The surface this binder covers on a GNAT family acetyltransferase from Coprococcus runs from a helix, bearing both hydrophobic and polar side chains, across a set of neighboring loops. The binder is a 91-residue miniprotein that meets it with two helices.

Target sequence: MNIQIRAYQSKDAASAAQIWNEVVTDGNAFPQDTEMTANVANLFFQEQTYTGIAENADTHEILGLYILHPNNVGRCGHICNASYAVRKNIRGLHIGEKLVLDCLQKAKENQFRILQFNAVVATNTPALHLYERIGFKKLGTIPGGFRMPDGTYEDIIPHYYLL

Starting binder: LEELRREFAEIQGQYNEVKALYRKARTLLAQAVKQYEENRSDGEKSKRLAEEIARLEELEIIYQEIKKDLSRQMVGILFRIDKLEAELAAQ

Folding the sequences together gives this model.
Amino acid sequence: MNIQIRAYQSKDAASAAQIWNEVVTDGNAFPQDTEMTANVANLFFQEQTYTGIAENADTHEILGLYILHPNNVGRCGHICNASYAVRKNIRGLHIGEKLVLDCLQKAKENQFRILQFNAVVATNTPALHLYERIGFKKLGTIPGGFRMPDGTYEDIIPHYYLL
Amino acid sequence: LEELRREFAEIQGQYNEVKALYRKARTLLAQAVKQYEENRSDGEKSKRLAEEIARLEELEIIYQEIKKDLSRQMVGILFRIDKLEAELAAQ
Repeated sequence: MNIQIRAYQSKDAASAAQIWNEVVTDGNAFPQDTEMTANVANLFFQEQTYTGIAENADTHEILGLYILHPNNVGRCGHICNASYAVRKNIRGLHIGEKLVLDCLQKAKENQFRILQFNAVVATNTPALHLYERIGFKKLGTIPGGFRMPDGTYEDIIPHYYLL
Repeated sequence: LEELRREFAEIQGQYNEVKALYRKARTLLAQAVKQYEENRSDGEKSKRLAEEIARLEELEIIYQEIKKDLSRQMVGILFRIDKLEAELAAQ
């Protein structure tokens, strides 16, 4: 399968919203707990500094996406944040890694100096391994920083990457 | 319904205009910061660059706040459109 990553376009809204909402509904990675309609999602994805789409280059099936945006303002405005969503049941294609690597390049192109994750859930072992392999640095553990769907609280681990 | 869609398009045009201004301010800020770092030993030039950086940071914040307000308005209009379309479809 030939995977390419390209800029989000309005035609992607329904598929991108579906993938985003899958992660929201699972409730173990994104802080958001409310799904978006396709129209609201289109605005949300268009207003990011950059939204990247992973697609099958031959079929144009959308396989995943990321959003890139400022993490803070003013004296901290050079720090960005990102969120990544991959379609369920996609295997052996390293979509998550491709999205993160593209995001790092886009962050640099958009004049950010640091990419920071505020709330990586401590039980999300695949994400933790991926970020470590790519070169992100853990900042520590914040106890109980994420409310799980069952009402329990999990720890979160902020990370950073120097661009 | 047509009135709401016209209102949405008008606000979206304003949003896109401010977004372009915001992106320009960010680019100019990055350039000014780079020049400041390269000219730290030139007291007069570094002072002018520090003043330009502060001005650009203020513009960036202003444009970001305007964008947030316009985005909030657009989301509100989309909610009203969705509600009316659902009501019409139920008839």

Every structure and binding effect described here is computed, not measured. Each design makes replacements in the parent, meaning the best binder so far, and they carry forward only if they improve on it.

## Around the target's E47

What does F8A+Y15F+K19R+S71R do? Binder Y15 rests against target E47, S71 hydrogen-bonds to it, K19 bonds to the target's Q46 backbone, and F8 has no steady partner.

The design is predicted to bind worse. R71 gains a salt bridge to target E47, but the binder shifts, and its R26 and L78 lose target G77 and L43 respectively. Those losses may outweigh the contacts gained.

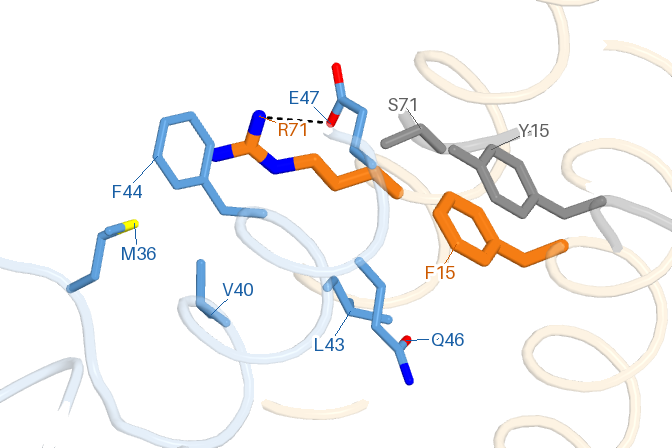
S71R and Y15F near target L43, F44, Q46 and E47, with old side chains gray, new ones orange and target residues blue. Only one of the repeated predictions is pictured each time, with dashes for its possible hydrogen bonds; only those that persist from model to model count as bonds in the text.

## Facing the target's helix

How does Y15H+S71K+M74G+D82T fare? Besides both partners of target E47, it replaces M74, which lies against target L43, and D82, which grazes target T37 and N39.

It is far inferior by the score, with no reliable placement on the target. Glycine removes a hydrophobic side chain and tends to loosen helices, so M74G is one suspect among four.

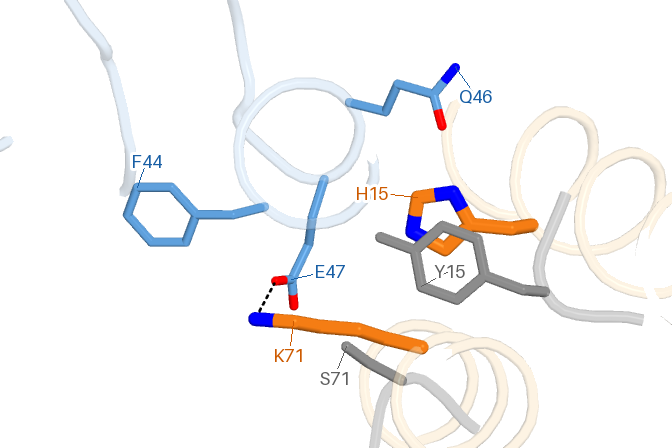
S71K and Y15H beside target F44, Q46 and E47.

## Charges at both ends

Is there room for R26K+E37D+L78R+D82K? Binder R26 hydrogen-bonds to the target backbone at G77 and N110, and E37 pairs with target R113. L78 nestles against target N39, V40 and L43, with binder D82 nearby.

Predicted binding is much worse, and no convincing complex forms. Putting a charge against the target's valine and leucine could be part of the cost.

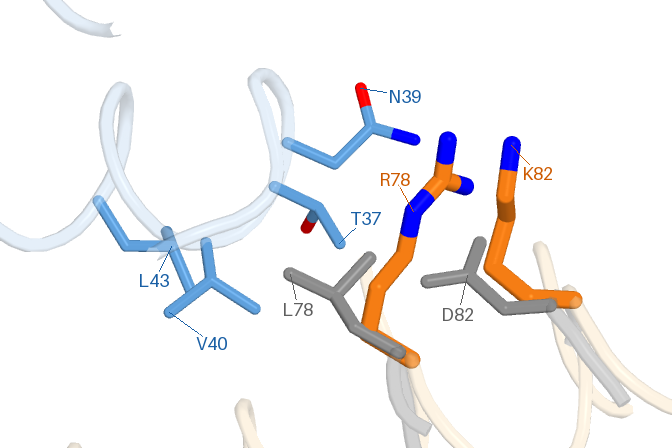
L78R and D82K, laid onto the parent's pose, near target T37, N39, V40 and L43.

## Small side chains

What about R26V+A30S+E37G+L78T? This revisits three of those positions and adds A30, which sits against target Q111.

It too scores far below the parent, and its position is uncertain. Valine cannot supply arginine's side-chain hydrogen bonds, nor glycine a salt bridge, so several anchors probably vanish together.

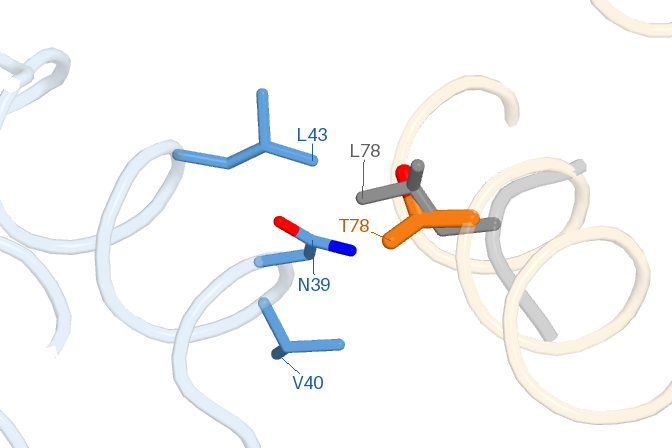
L78T beside target N39, V40 and L43.

## Positions 19 and 33

Does the conservative pair K19R+V33T matter? K19 bonds to the target's Q46 backbone, while V33 only brushes target R113.

This design is predicted to bind better and becomes the parent. R19 reaches the backbones of both target Q46 and Q48, plausibly because arginine offers more hydrogen-bond donors, while T33 stays peripheral. Binder E57 and I61 also settle onto target G74 and V73, though R26 lets go of target N110.

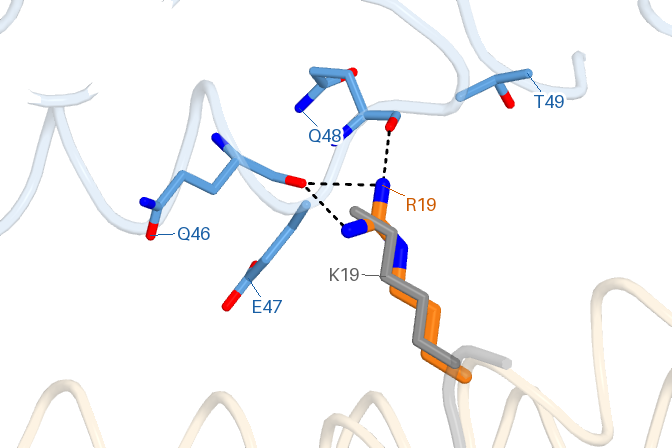
K19R with target Q46, E47, Q48 and T49.

## Positions 23 and 64

What follows from R23H+Q64L, when R23 hydrogen-bonds to the target's T49 backbone and Q64 skims target V73?

The result is inferior by the score. H23 has no lasting contact, L64 still only skims the valine, and binder Y15 slips off target E47. Histidine may be too short to reach the backbone.

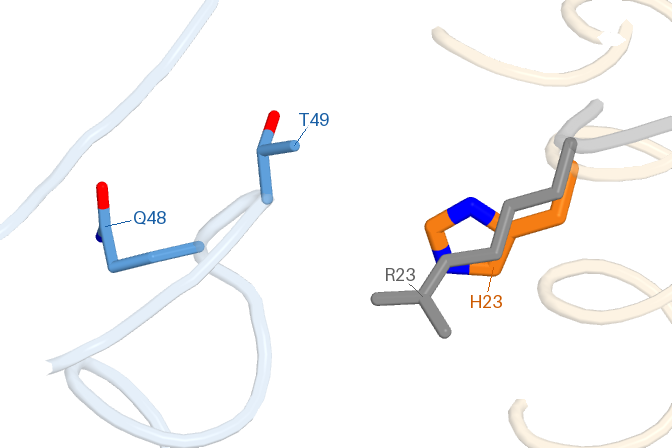
R23H near target Q48 and T49.

## Arginine and tryptophan

Can Y15R+M74W improve on the tyrosine against target E47 and the methionine against target L43?

No, it is predicted to bind far worse, and it finds no dependable pose. Tryptophan may crowd the target's helix, or arginine may be a poor substitute for an aromatic ring. The two effects cannot be separated here.

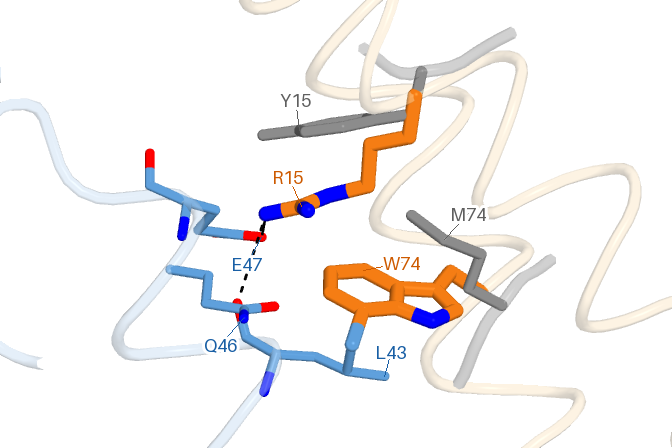
M74W and Y15R near target L43, Q46 and E47.

## Midway along the second helix

What happens with Q64H+K67M? Q64 hardly reaches target V73, and K67 has no stable contact.

The score favors this design, making it the new parent. H64 presses against target V73, while M67 stays unengaged. Elsewhere, binder R19, F79 and D82 gain contacts with target E47, V40 and T37 respectively. A ring may cover the valine better, though either replacement could contribute.

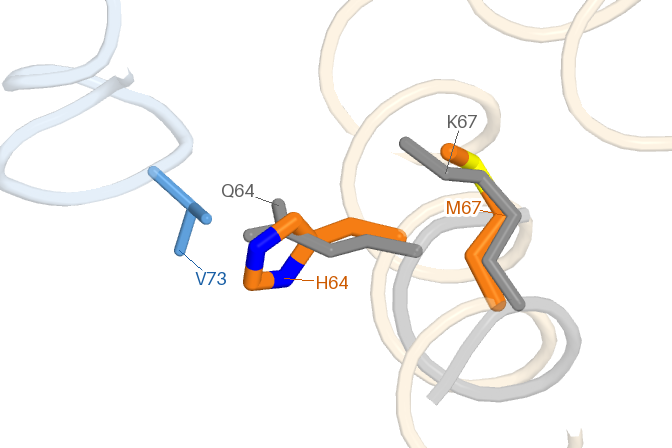
Q64H and K67M with target V73.

## Opposite the target's F112 and R113

How does R26Y+E37D compare? R26 bonds to the target's G77 backbone and leans on its F112, and E37 forms the salt bridge to target R113.

Binding is predicted to be worse. Y26 keeps target F112 and finds the Q111 backbone instead of G77, while D37 scarcely reaches target R113. The shorter acid probably cannot span the gap.

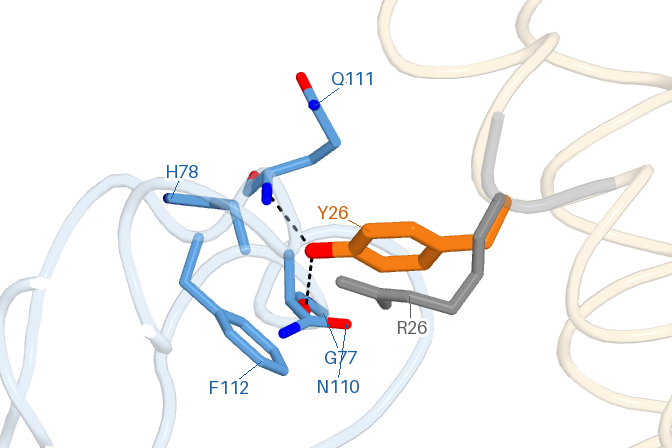
R26Y among target G77, N110, Q111 and F112.

## Rings for arginines

Does R19Y+R26W+E60Q+I61S suit this surface? Both arginines bond to target backbone, E60 grazes target G74 and G77, and I61 covers target V73 and G74.

The design is far inferior by the score and cannot be placed with confidence. The rings are unlikely to reproduce arginine's hydrogen bonds, and serine offers much less surface than isoleucine.

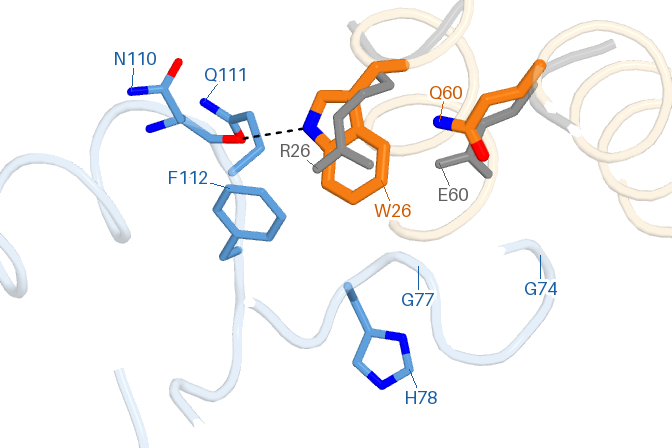
R26W and E60Q near target G74, G77, N110 and F112.

## Positions 23 and 27

What comes of R23K+T27V? In this parent, R23 only brushes target Q48 and T49, and T27 has no regular partner.

Predicted binding is about the same, so the parent stays. K23 loses touch with the target and V27 just reaches its Q111, apparently trading one marginal contact for another.

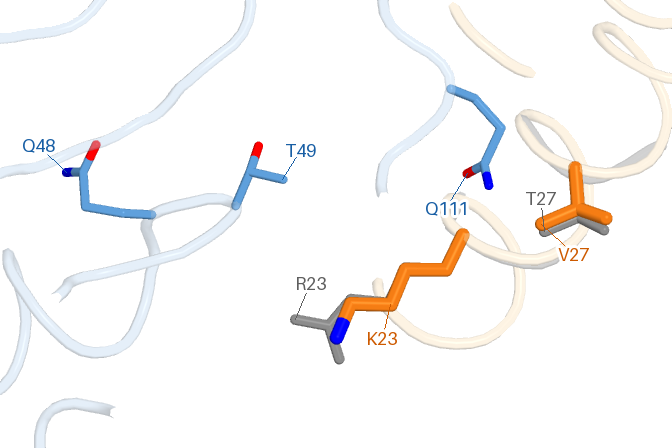
R23K and T27V with target Q48, T49 and Q111.

## Beside the target's V73 loop

What is the effect of Y22V+I61S? Y22 lightly touches target P70, while I61 lies over target V73 and G74.

The pair is predicted to bind far worse. Neither new side chain holds a contact. Uncovering the target's valine is a likely cause, although Y22 might also support the binder's own fold.

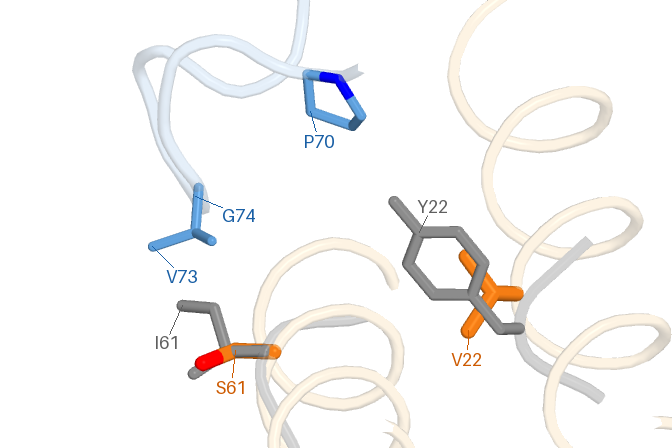
I61S and Y22V near target P70, V73 and G74.

## Around the periphery

Does E17K+T27V+E58G+F79L make a difference? Of the four old residues, only F79 has a steady partner, target V40.

It is superior by the score, and all four replacements carry forward. V27 merely grazes target Q111, L79 does the same at target V40, and K17 and G58 have no steady contacts. The contacts do not explain the gain.

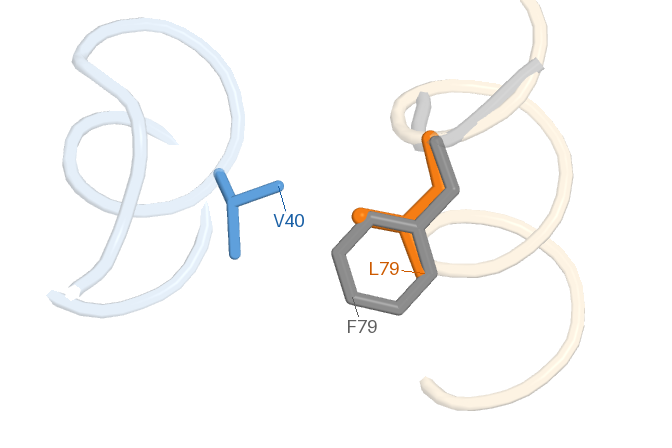
F79L beside target V40.

## Returning to E47

How does this parent take G13A+Y15F+T33L+S71R? Y15 and S71 still hold target E47, T33 skims target R113, and G13 is unengaged.

The prediction is for much worse binding. F15 stays against target E47 and R71 forms a salt bridge to it, but binder E57 and D82 lose their packing on target G74 and T37. Both designs containing Y15F+S71R lose contacts elsewhere, suggesting that the pair disturbs how the binder sits.

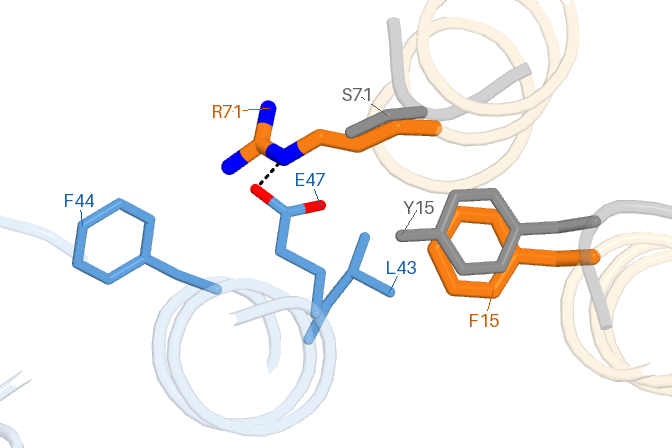
S71R and Y15F near target L43, F44 and E47.

## Positions 8 and 26

What does F8M+R26S change? F8 brushes target L43, while R26 rests on target F112 and again bonds to both the G77 and N110 backbones.

This one is inferior by the score. Neither new residue keeps a steady contact, and since R26 has more to lose, its removal is the likelier cause.

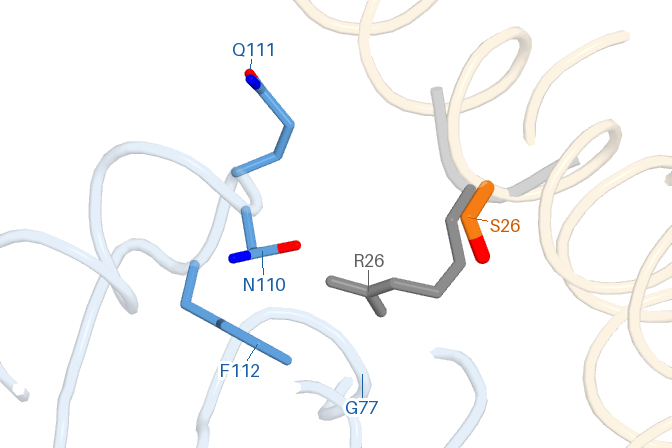
R26S with target G77, N110, Q111 and F112.

## One ring for another

Where does V27S+H64F land, given that V27 grazes target Q111 and H64 lies against target V73?

It scores about level with the parent and is not kept. F64 still covers the valine, S27 has no steady contact, and binder R26 loses its bond to target N110. Either ring appears able to serve at position 64.

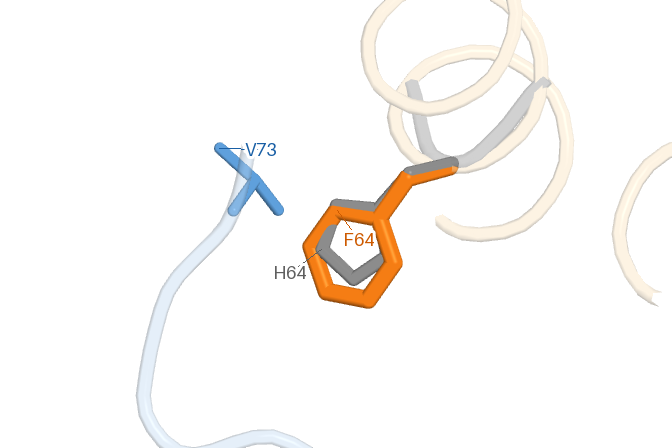
H64F beside target V73.

## Across the interface

What about Y15K+E37Y+E57H+D82T? Y15, E37 and E57 meet target E47, R113 and G74 respectively, and D82 now hydrogen-bonds to target T37 and N39.

It is predicted to bind far worse, with no trustworthy pose. Disturbing so many separate contacts probably costs too much, though no single replacement can be blamed.

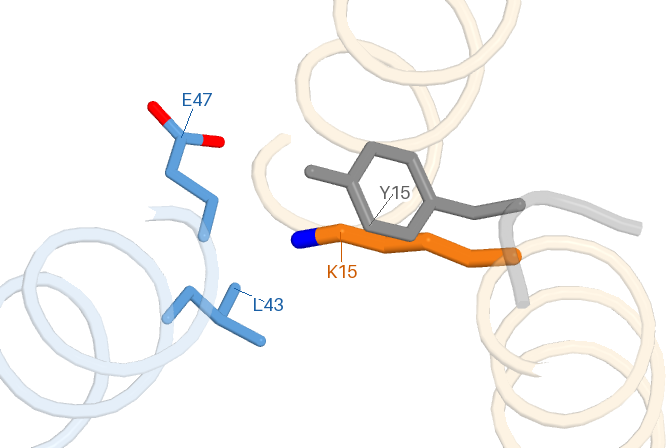
Y15K near target L43 and E47.

## What this target wants

The best design is the parent that emerges from E17K+T27V+E58G+F79L, which also carries K19R+V33T and Q64H+K67M. It is predicted to bind far better than the start, with a confidently modelled interface.

Final binder: LEELRREFAEIQGQYNKVRALYRKARVLLAQATKQYEENRSDGEKSKRLAEEIARLEGLEIIYHEIMKDLSRQMVGILLRIDKLEAELAAQ

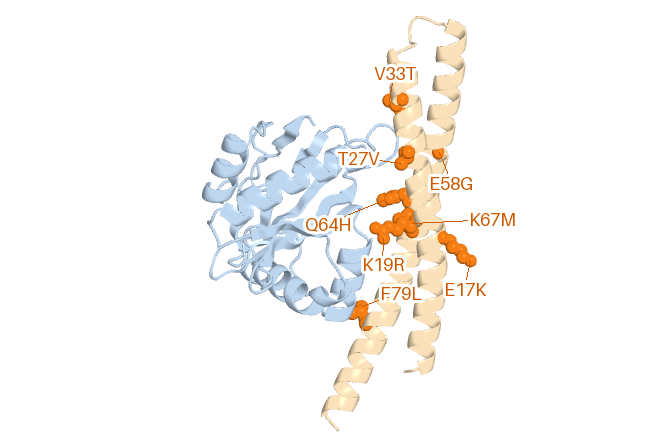
The final complex, with the target pale blue, the binder pale orange and side chains that differ from the start as orange spheres.

On the binder's first helix, the predictions favor long polar side chains. Arginine at 19 bonds to the target's Q46 and Q48 backbone, arginine at 26 to its G77 and N110 backbone, and glutamate at 37 reaches its R113. Tyrosine at 15 lies against target E47, and alanine at 30 against target Q111.

On the second helix, they favor hydrophobic cover flanked by polar contacts. I61 and a ring at 64 cover target V73, while M74 and L78 cover the target's patch around V40 and L43. Binder E57 and E60 meet target G74, a small serine at 71 bonds to target E47, and D82 bonds to target T37 and N39.

Because replacements come in groups, lessons about single positions remain inferences. Still, the predictions argue against replacing R26, shortening E37, or putting polar residues at 61 and 78. They also discourage chasing target E47 with a positive charge at 15 or 71: every design that does so scores lower, even when the salt bridge forms.